The target is a helix-turn-helix transcriptional regulator from Actinomycetes.

Target sequence: MLRAMHAAPGRPWTLASLADTAGVSRSTLADRFVKVVGKPPLTYLKDWRMTLAADLLAESTSTVAAVAHQVGYADAFGFSTAFKRFHGVNPTECRTSCRT

Starting nanobody, numbered sequentially along the chain: QVQLQESGGGLVQPGGSLRLSCAASGFALRYRLMYWVRQAPEKGLEWVSTIWQDGKTKYYKDSVKGRFTVSRDNAKNTLYLQMNSLKPEDAAQYYCAKIDVSRGYGYPFDAGGLYRGQGTQVTVSS

Predicted structure:
Amino acid sequence: MLRAMHAAPGRPWTLASLADTAGVSRSTLADRFVKVVGKPPLTYLKDWRMTLAADLLAESTSTVAAVAHQVGYADAFGFSTAFKRFHGVNPTECRTSCRT
Amino acid sequence: QVQLQESGGGLVQPGGSLRLSCAASGFALRYRLMYWVRQAPEKGLEWVSTIWQDGKTKYYKDSVKGRFTVSRDNAKNTLYLQMNSLKPEDAAQYYCAKIDVSRGYGYPFDAGGLYRGQGTQVTVSS
Repeated sequence: MLRAMHAAPGRPWTLASLADTAGVSRSTLADRFVKVVGKPPLTYLKDWRMTLAADLLAESTSTVAAVAHQVGYADAFGFSTAFKRFHGVNPTECRTSCRT
Repeated sequence: QVQLQESGGGLVQPGGSLRLSCAASGFALRYRLMYWVRQAPEKGLEWVSTIWQDGKTKYYKDSVKGRFTVSRDNAKNTLYLQMNSLKPEDAAQYYCAKIDVSRGYGYPFDAGGLYRGQGTQVTVSS
């Protein structure tokens, strides 16, 4: 379950599809996920996506829009808002700051 | 010229303690998920600990849980591992590490696909 989420961060995971992958109900998944990883499943996915995005921006030449799509955001605006909330800087700023 | 420089290793007796440091340069630690991994002679890399950017969400291999504490000081661009109650099986070369996107996306509970420093040796005499 966790490896599939981490390997495919761009996949449109839902609580239902994650629960199906794990072979449990949605409520069982959510409860177990908080106990094991300390966060609800979709919160954890968002945080993973933001983590990878910073690494991709710093270590590749991909555009902000390409990185957003790669980590599962339909548009760059929503991605940039989430990114700034998580990292405290926008994606363009991160491309410089995350390298230094 | 991304660099990770581990230090603080040495020789200790069973039950002893060591504090490892990892000085990062060429990138800002505050934005990155960070890892400790280790390798005993003639063995593969073993995941030890992972710490998220907030410094509070942390994971440990079961065999070190309760004995090791990972922490980070983002202002000093430094990662730490406090190792208490050391056992002979903890003897290894210890590395701090980060995700290397050229090798894949990584996984918070595994040693694969990471960029790591040169390491620091921990020896536990028995």

Every structure and binding outcome described here is a computed prediction, not a measurement.

## Variant 1: Y59I/Y105W

In the starting binder, Tyr59 of CDR2 rests against target Val37 and hydrogen-bonds to its backbone, while Tyr105 of CDR3 contacts target Pro9 and Leu52 and hydrogen-bonds to Gln70. What Y59I/Y105W produces is tighter predicted binding, and this variant becomes the parent sequence.

Ile59 lies against target Val36. Trp105 spans target Ala7, Leu52, Leu56 and Gln70 and hydrogen-bonds to the Ala7 backbone. Both side chains plausibly suit these largely nonpolar patches, although this variant alone cannot divide the credit between them.

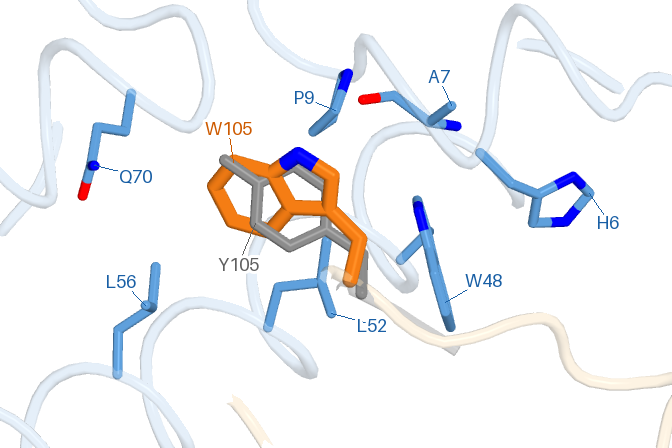
Y105W near target Ala7, Leu52, Leu56 and Gln70, with the old side chain in gray, the new one in orange and target residues in blue. These views use one predicted model apiece and draw its polar contacts as dashes; the description keeps to bonds found in a majority of the models.

## Variant 2: F27E

Phe27 of CDR1 only grazes target Cys98, Arg99 and Thr100. F27E greatly weakens predicted binding and is not retained.

Glu27 sits near target Glu59, so repulsion between the carboxylates is a likely cause. The neighboring binder residue Ala28 also loses its packing against target Cys98.

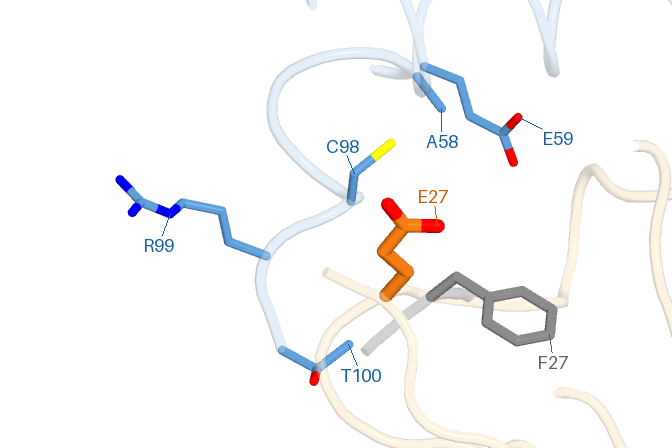
F27E with target Glu59, Cys98, Arg99 and Thr100.

## Variant 3: W105F

Binder Trp105 covers target Ala7, Leu52, Leu56 and Gln70 and hydrogen-bonds to the Ala7 backbone. If W105F were made, binding would be expected to suffer severely, so Trp105 stays.

The variant cannot be placed reliably on the target, leaving its contacts unknown. Phenylalanine is smaller and lacks the indole NH, which suggests that an aromatic ring alone is insufficient here.

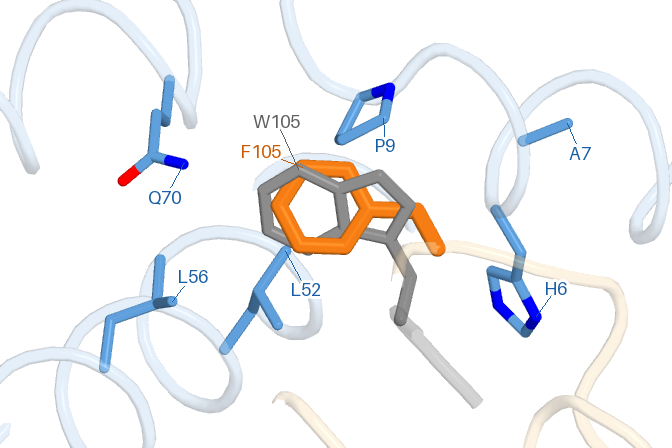
W105F with target Ala7, Leu52, Leu56 and Gln70.

## Variant 4: F109I

Phe109 of CDR3 lies against target Met1 and Val36. Following F109I, the binder is predicted to hold the target far less tightly, and the parent sequence is unchanged.

Ile109 contacts target Leu2 instead, and binder Tyr107 loses its contact with target Met1. The smaller, branched side chain probably cannot bridge the target's N-terminus and the Val36 helix as the ring does.

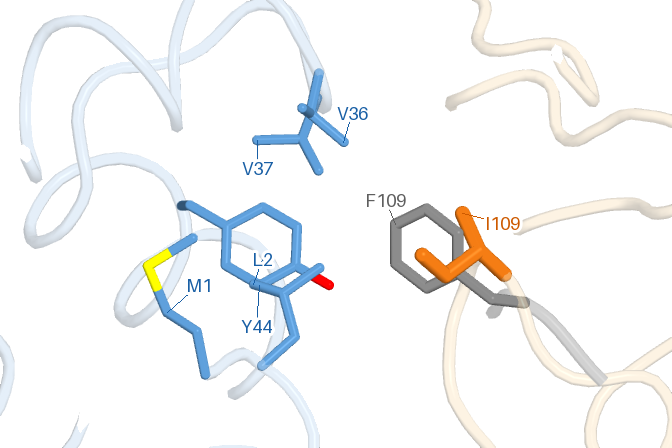
F109I with target Met1, Leu2 and Val36.

## Variant 5: L33V

Leu33 of CDR1 touches target Thr51. Versus the parent sequence, the L33V variant is predicted to be much the weaker binder, and it is dropped.

Val33 still touches Thr51, so the local contact does not explain the loss. The effect may be indirect: binder Tyr31 loses target Val89, and binder Trp105 loses both its hydrogen bond to target Ala7 and its contact with Gln70.

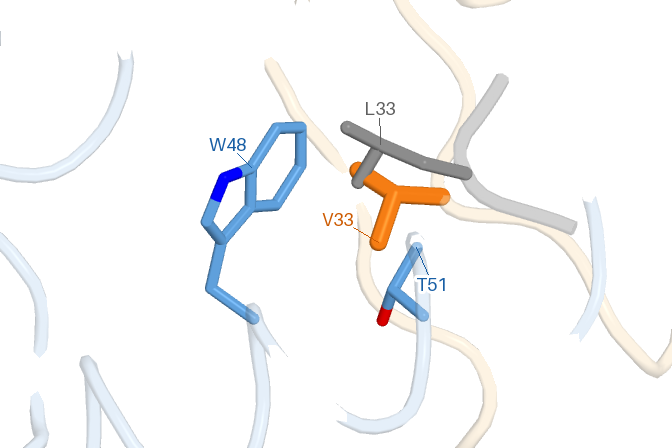
L33V with target Trp48 and Thr51.

## Variant 6: R32K/W52Y

Arg32 of CDR1 forms salt bridges with target Asp55 and Glu59 and a hydrogen bond to the Cys98 backbone. Trp52 of CDR2 rests against target Tyr44. The prediction for R32K/W52Y is severely impaired binding, and neither substitution is kept.

No dependable bound structure emerges. Lysine retains the charge but probably cannot engage three partners as the guanidinium group does, and tyrosine offers less surface than tryptophan. Either change, or both, could be responsible.

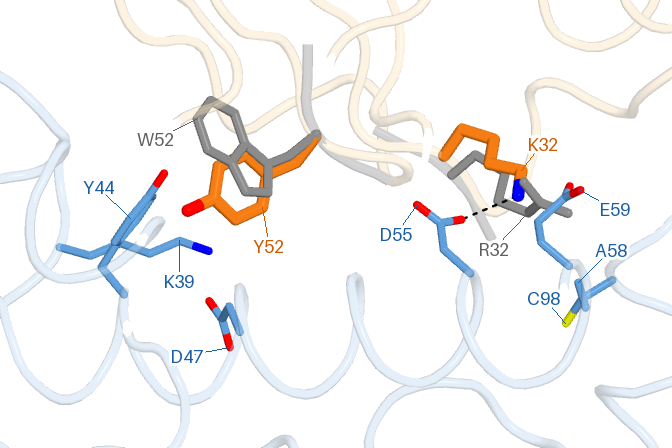
R32K/W52Y with target Tyr44, Asp55, Glu59 and Cys98.

## Variant 7: G112S

Gly112 of CDR3 makes no persistent contact with the target. What G112S produces is tighter modelled binding, and it joins the parent sequence.

Ser112 has no consistent target partner either, so contacts do not account for the gain. Serine may steady the loop by restricting its backbone, but this is conjecture.

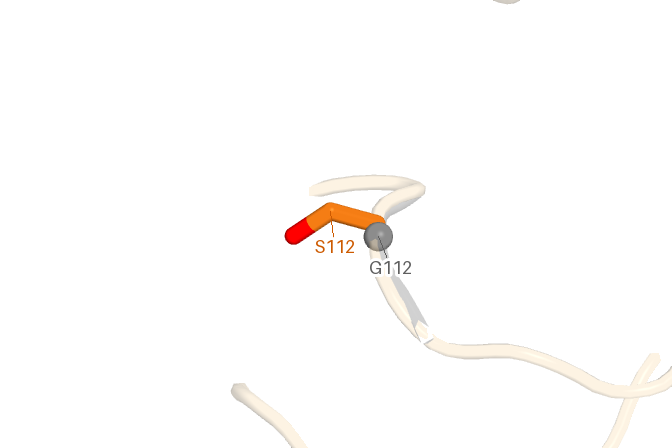
G112S, with no target residue near enough to be drawn.

## Variant 8: R30Y/G106L

Arg30 of CDR1 lightly brushes target His87, and Gly106 of CDR3 only just reaches target Trp48. R30Y/G106L sharply weakens predicted binding and is discarded.

The bound arrangement is too uncertain to assign contacts. Leucine might crowd the loop or disfavor a conformation open to glycine, and the loss of Arg30 might also matter. The two effects are not separated here.

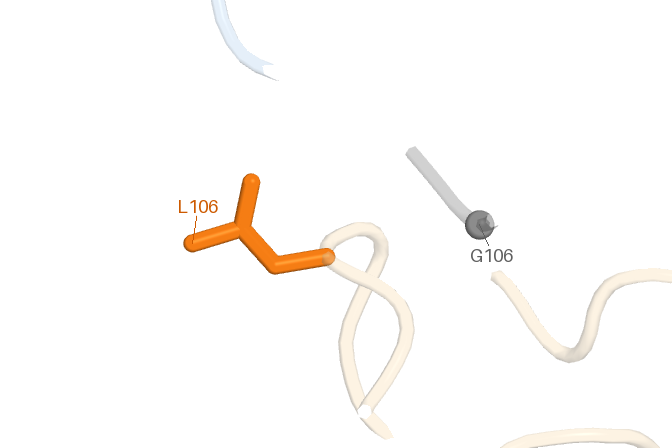
G106L, with the variant superimposed on the earlier design's pose and no target residue near enough to be drawn.

## Variant 9: Y107N

Tyr107 of CDR3 lies across target Met1, Arg3 and His6 and hydrogen-bonds to the Met1 backbone. If Y107N were made, predicted binding would be badly compromised, so the tyrosine is retained.

Asn107 engages only target Arg3, through packing and a hydrogen bond to its backbone. That bond apparently cannot make up for the broad coverage of the ring.

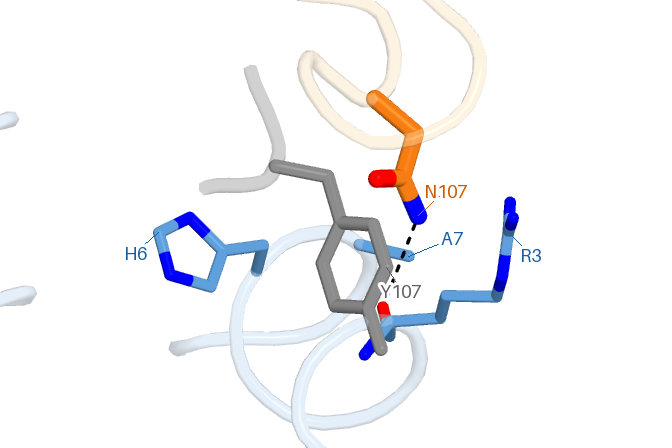
Y107N with target Arg3, His6 and Ala7, the old binder being superimposed on the new pose.

## Variant 10: T57Q/W105V

Thr57 of CDR2 contacts target Val37 and Lys39. Binder Trp105 here covers target Ala7, Pro9, Leu52 and Leu56 and bonds to the Ala7 backbone. Following T57Q/W105V, the nanobody is expected to bind far less tightly, and the parent sequence stands.

Gln57 hydrogen-bonds to target Lys39, while Val105 touches only target Trp48. Binder Arg32 also loses its salt bridge to target Glu59. Removal of the indole is a plausible cause, consistent with W105F, but T57Q may contribute.

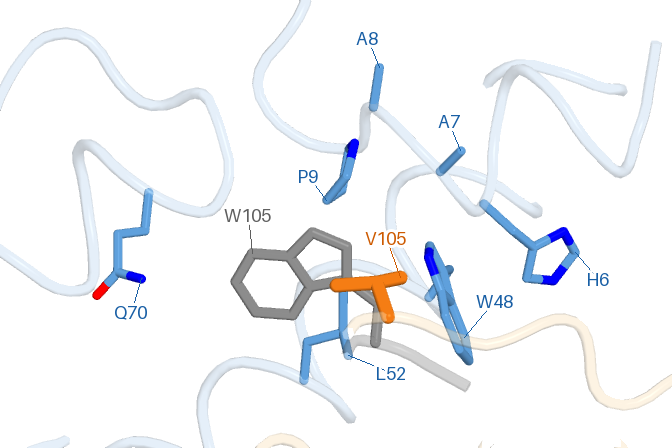
W105V with target Ala7, Pro9, Trp48 and Leu52.

## Variant 11: R30T

Binder Arg30 has only a marginal contact with target His87. Versus the parent sequence, the R30T variant is computed to be a far weaker binder and is not adopted.

Thr30 grazes target Cys98, and neighboring binder Tyr31 exchanges target Ser97 for Cys94. In CDR2, Thr57 and Ile59 lose target Val37 and Val36, respectively. The light contacts at position 30 explain little, so arginine may act through loop shape or overall charge.

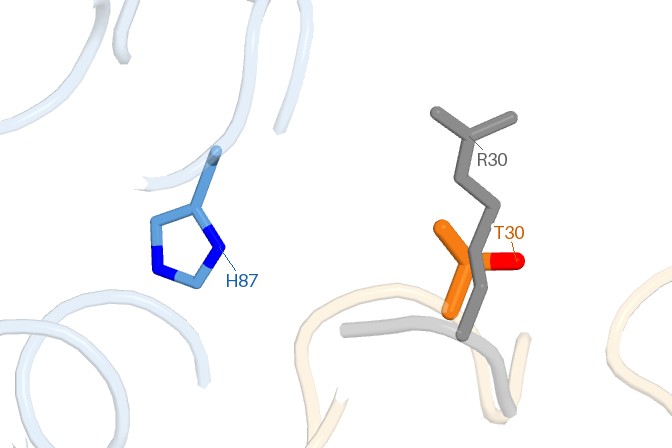
R30T with target His87.

## Variant 12: Q53P/G106P

Gln53 of CDR2 hydrogen-bonds to target Thr51 and lies against Phe86, while binder Gly106 skims target Trp48. Modelling of Q53P/G106P gives strongly impaired binding, and both substitutions are dropped.

Pro53 touches target Thr51 and Phe86 without the hydrogen bond, and Pro106 still skims Trp48. Binder Trp105 loses its bond to target Ala7. The missing bonds and proline's backbone constraints are likely factors, though neither position can be singled out.

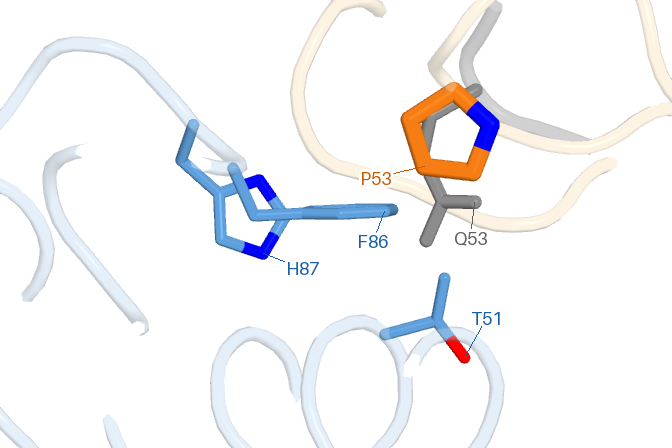
Q53P with target Thr51, Phe86 and His87.

## Variant 13: D110E

Asp110 of CDR3 forms a salt bridge with target Arg3. What D110E produces is essentially unaltered predicted binding, and the parent sequence keeps Asp110.

Glu110 makes the same salt bridge. The flexible arginine presumably accommodates the extra methylene group.

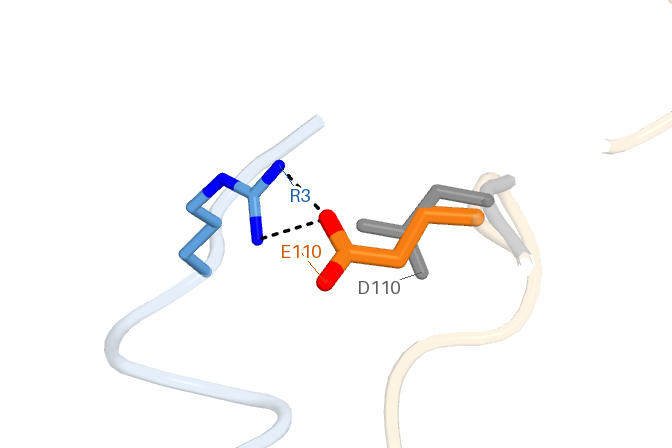
D110E with target Arg3.

## Variant 14: I59Y

Binder Ile59 contacts target Val36, and I59Y restores the starting residue. The reversion greatly weakens predicted binding, so Ile59 remains.

Tyr59 returns to target Val37 and bonds to its backbone, while binder Tyr107 loses both its packing and its hydrogen bond with target Met1. This isolates a benefit of isoleucine, whose compact fit against Val36 may let CDR3 sit better at the target's N-terminus.

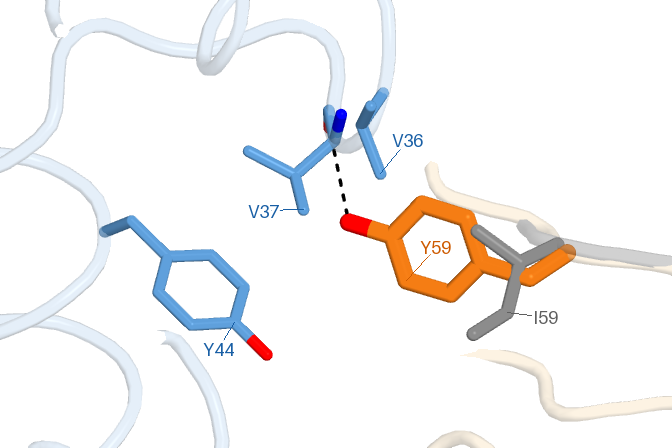
I59Y with target Val36, Val37 and Tyr44.

## Variant 15: G26E

Gly26 of CDR1 makes glancing contact with target Arg99. If G26E were made, binding would be expected to improve, and the substitution is carried into the parent sequence.

Glu26 still only grazes Arg99, while binder Ala28 gains a contact with target Thr100. Longer-range attraction to the arginine is a reasonable explanation, although no salt bridge is seen.

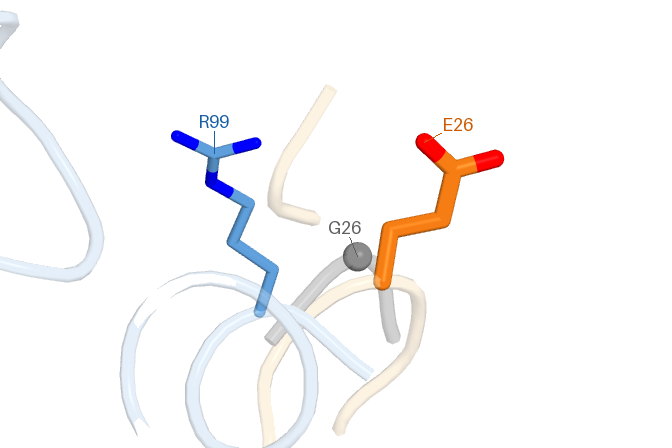
G26E with target Arg99.

## Variant 16: D110S

Binder Asp110 remains paired with target Arg3 in the new parent sequence. Following D110S, the nanobody is predicted to bind less tightly, and the aspartate is kept.

Ser110 has no stable target contact. Binder Tyr107 gains a hydrogen bond to target Arg3, and binder Trp105 shifts its bond from the backbone of target Ala7 to that of His6. Together with D110E, this suggests that charge matters more than length at position 110.

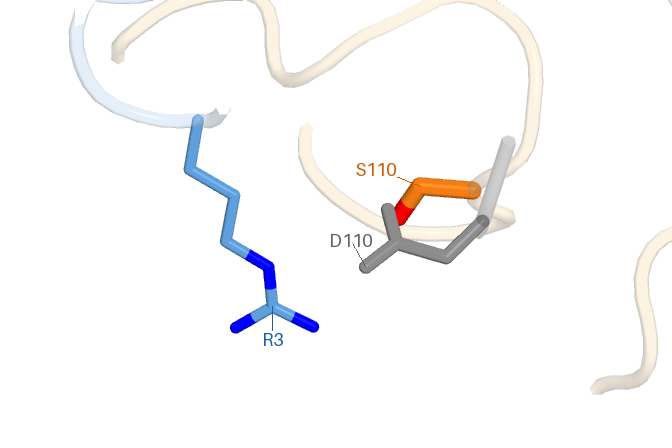
D110S with target Arg3.

## Variant 17: I59Y

The reversion recurs in the parent sequence carrying Glu26, where Ile59 still rests against target Val36. Versus that sequence, the I59Y variant is predicted to be the weaker binder and is set aside.

Tyr59 again engages target Val37, and binder Tyr107 and Phe109 both lose target Met1. The penalty is smaller than before, but the repeated loss of Met1 contacts supports the same interpretation.

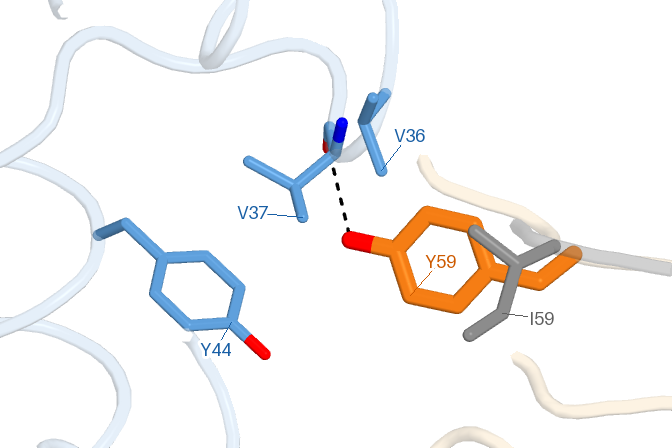
I59Y with target Val36, Val37 and Tyr44.

## Variant 18: F109I

Binder Phe109 still bridges target Met1 and Val36, now with Glu26 and Ser112 present in the binder. The computed result for F109I is again severely impaired binding, and Phe109 stays.

Ile109 scarcely reaches target Leu2 and Val36, and binder Trp105 loses its hold on target Ala7 and Leu56. The same outcome in two backgrounds suggests that the ring's size and shape matter beyond hydrophobicity alone.

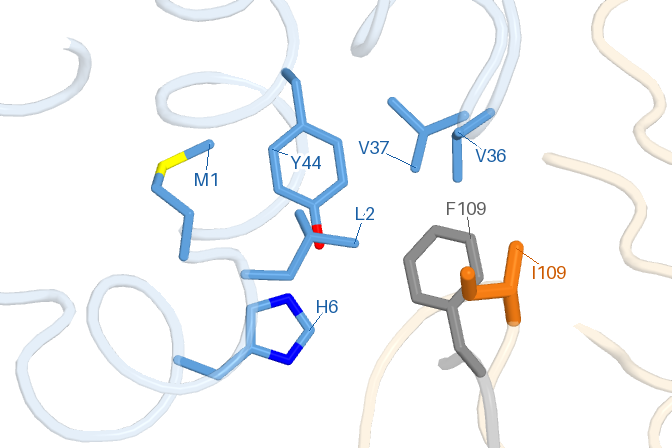
F109I with target Met1, Leu2, His6 and Val36.

## Variant 19: T57W

Binder Thr57 lies against target Lys39. What T57W produces is much weaker predicted binding, and it is not retained.

Trp57 contacts target Val37 and Tyr44 and hydrogen-bonds to the Val37 backbone, but binder Tyr107 and Phe109 lose target Met1. As with Tyr59, a large aromatic residue bonded to Val37 appears to gain local contacts at the expense of CDR3.

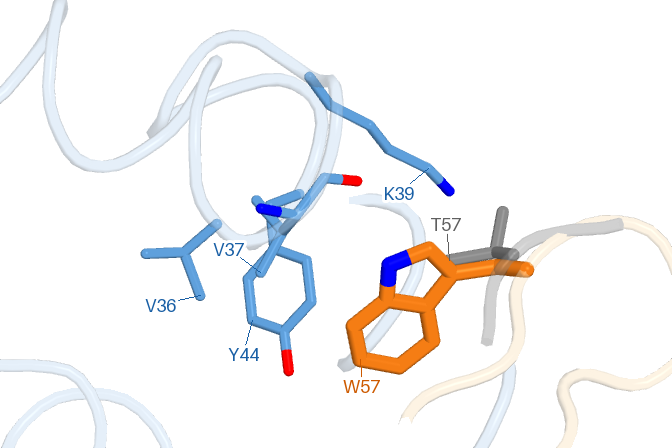
T57W with target Val37, Lys39 and Tyr44.

## Final design

The best design is variant 15, which carries G26E/Y59I/Y105W/G112S. Its interface is modelled with confidence, and it is predicted to bind far better than the starting nanobody.

Final sequence: QVQLQESGGGLVQPGGSLRLSCAASEFALRYRLMYWVRQAPEKGLEWVSTIWQDGKTKIYKDSVKGRFTVSRDNAKNTLYLQMNSLKPEDAAQYYCAKIDVSRGWGYPFDASGLYRGQGTQVTVSS

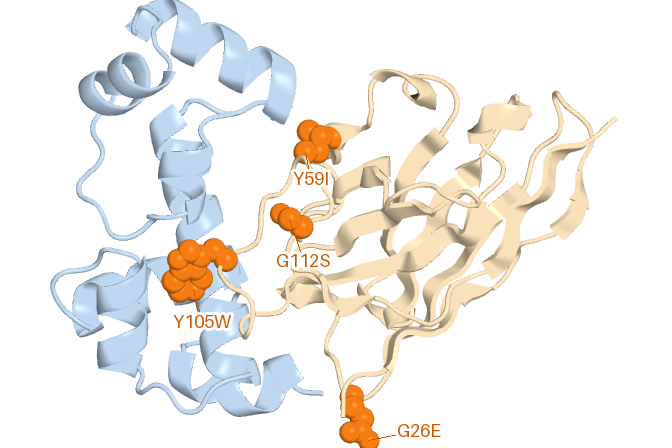
The final complex, with the target in pale blue, the binder in pale orange and side chains that differ from the start as orange spheres.

## What the target wants from a binder

The predictions favor large aromatic side chains in CDR3. Trp105 covers target Ala7, Pro9, Leu52 and Leu56 and bonds to the Ala7 backbone, Tyr107 spans target Met1, Arg3 and His6, and Phe109 links target Met1 to Val36. Position 110 is best acidic, with either aspartate or glutamate pairing with target Arg3. In CDR2, the predictions favor compact residues, with Ile59 against target Val36 and Thr57 against Lys39. They also favor binder Glu26, Arg30, Leu33 and Ser112, for reasons that direct contacts leave largely unexplained.

Binder Arg32 meets target Asp55 and Glu59, Trp52 rests against target Tyr44, and Gln53 bonds to target Thr51. These three and Gly106 are changed only in double substitutions, so their individual importance is uncertain. Binder Ala28, Tyr31, Ile99, Val101 and Pro108 add packing and Lys98 adds a salt bridge to target Glu59, but none is varied.

The predictions disfavor shrinking the CDR3 aromatics, placing an acid at position 27 near target Glu59, and putting bulky rings at positions 57 or 59. A new local hydrogen bond appears to be a poor trade when it costs the binder its hold on the target's N-terminal segment.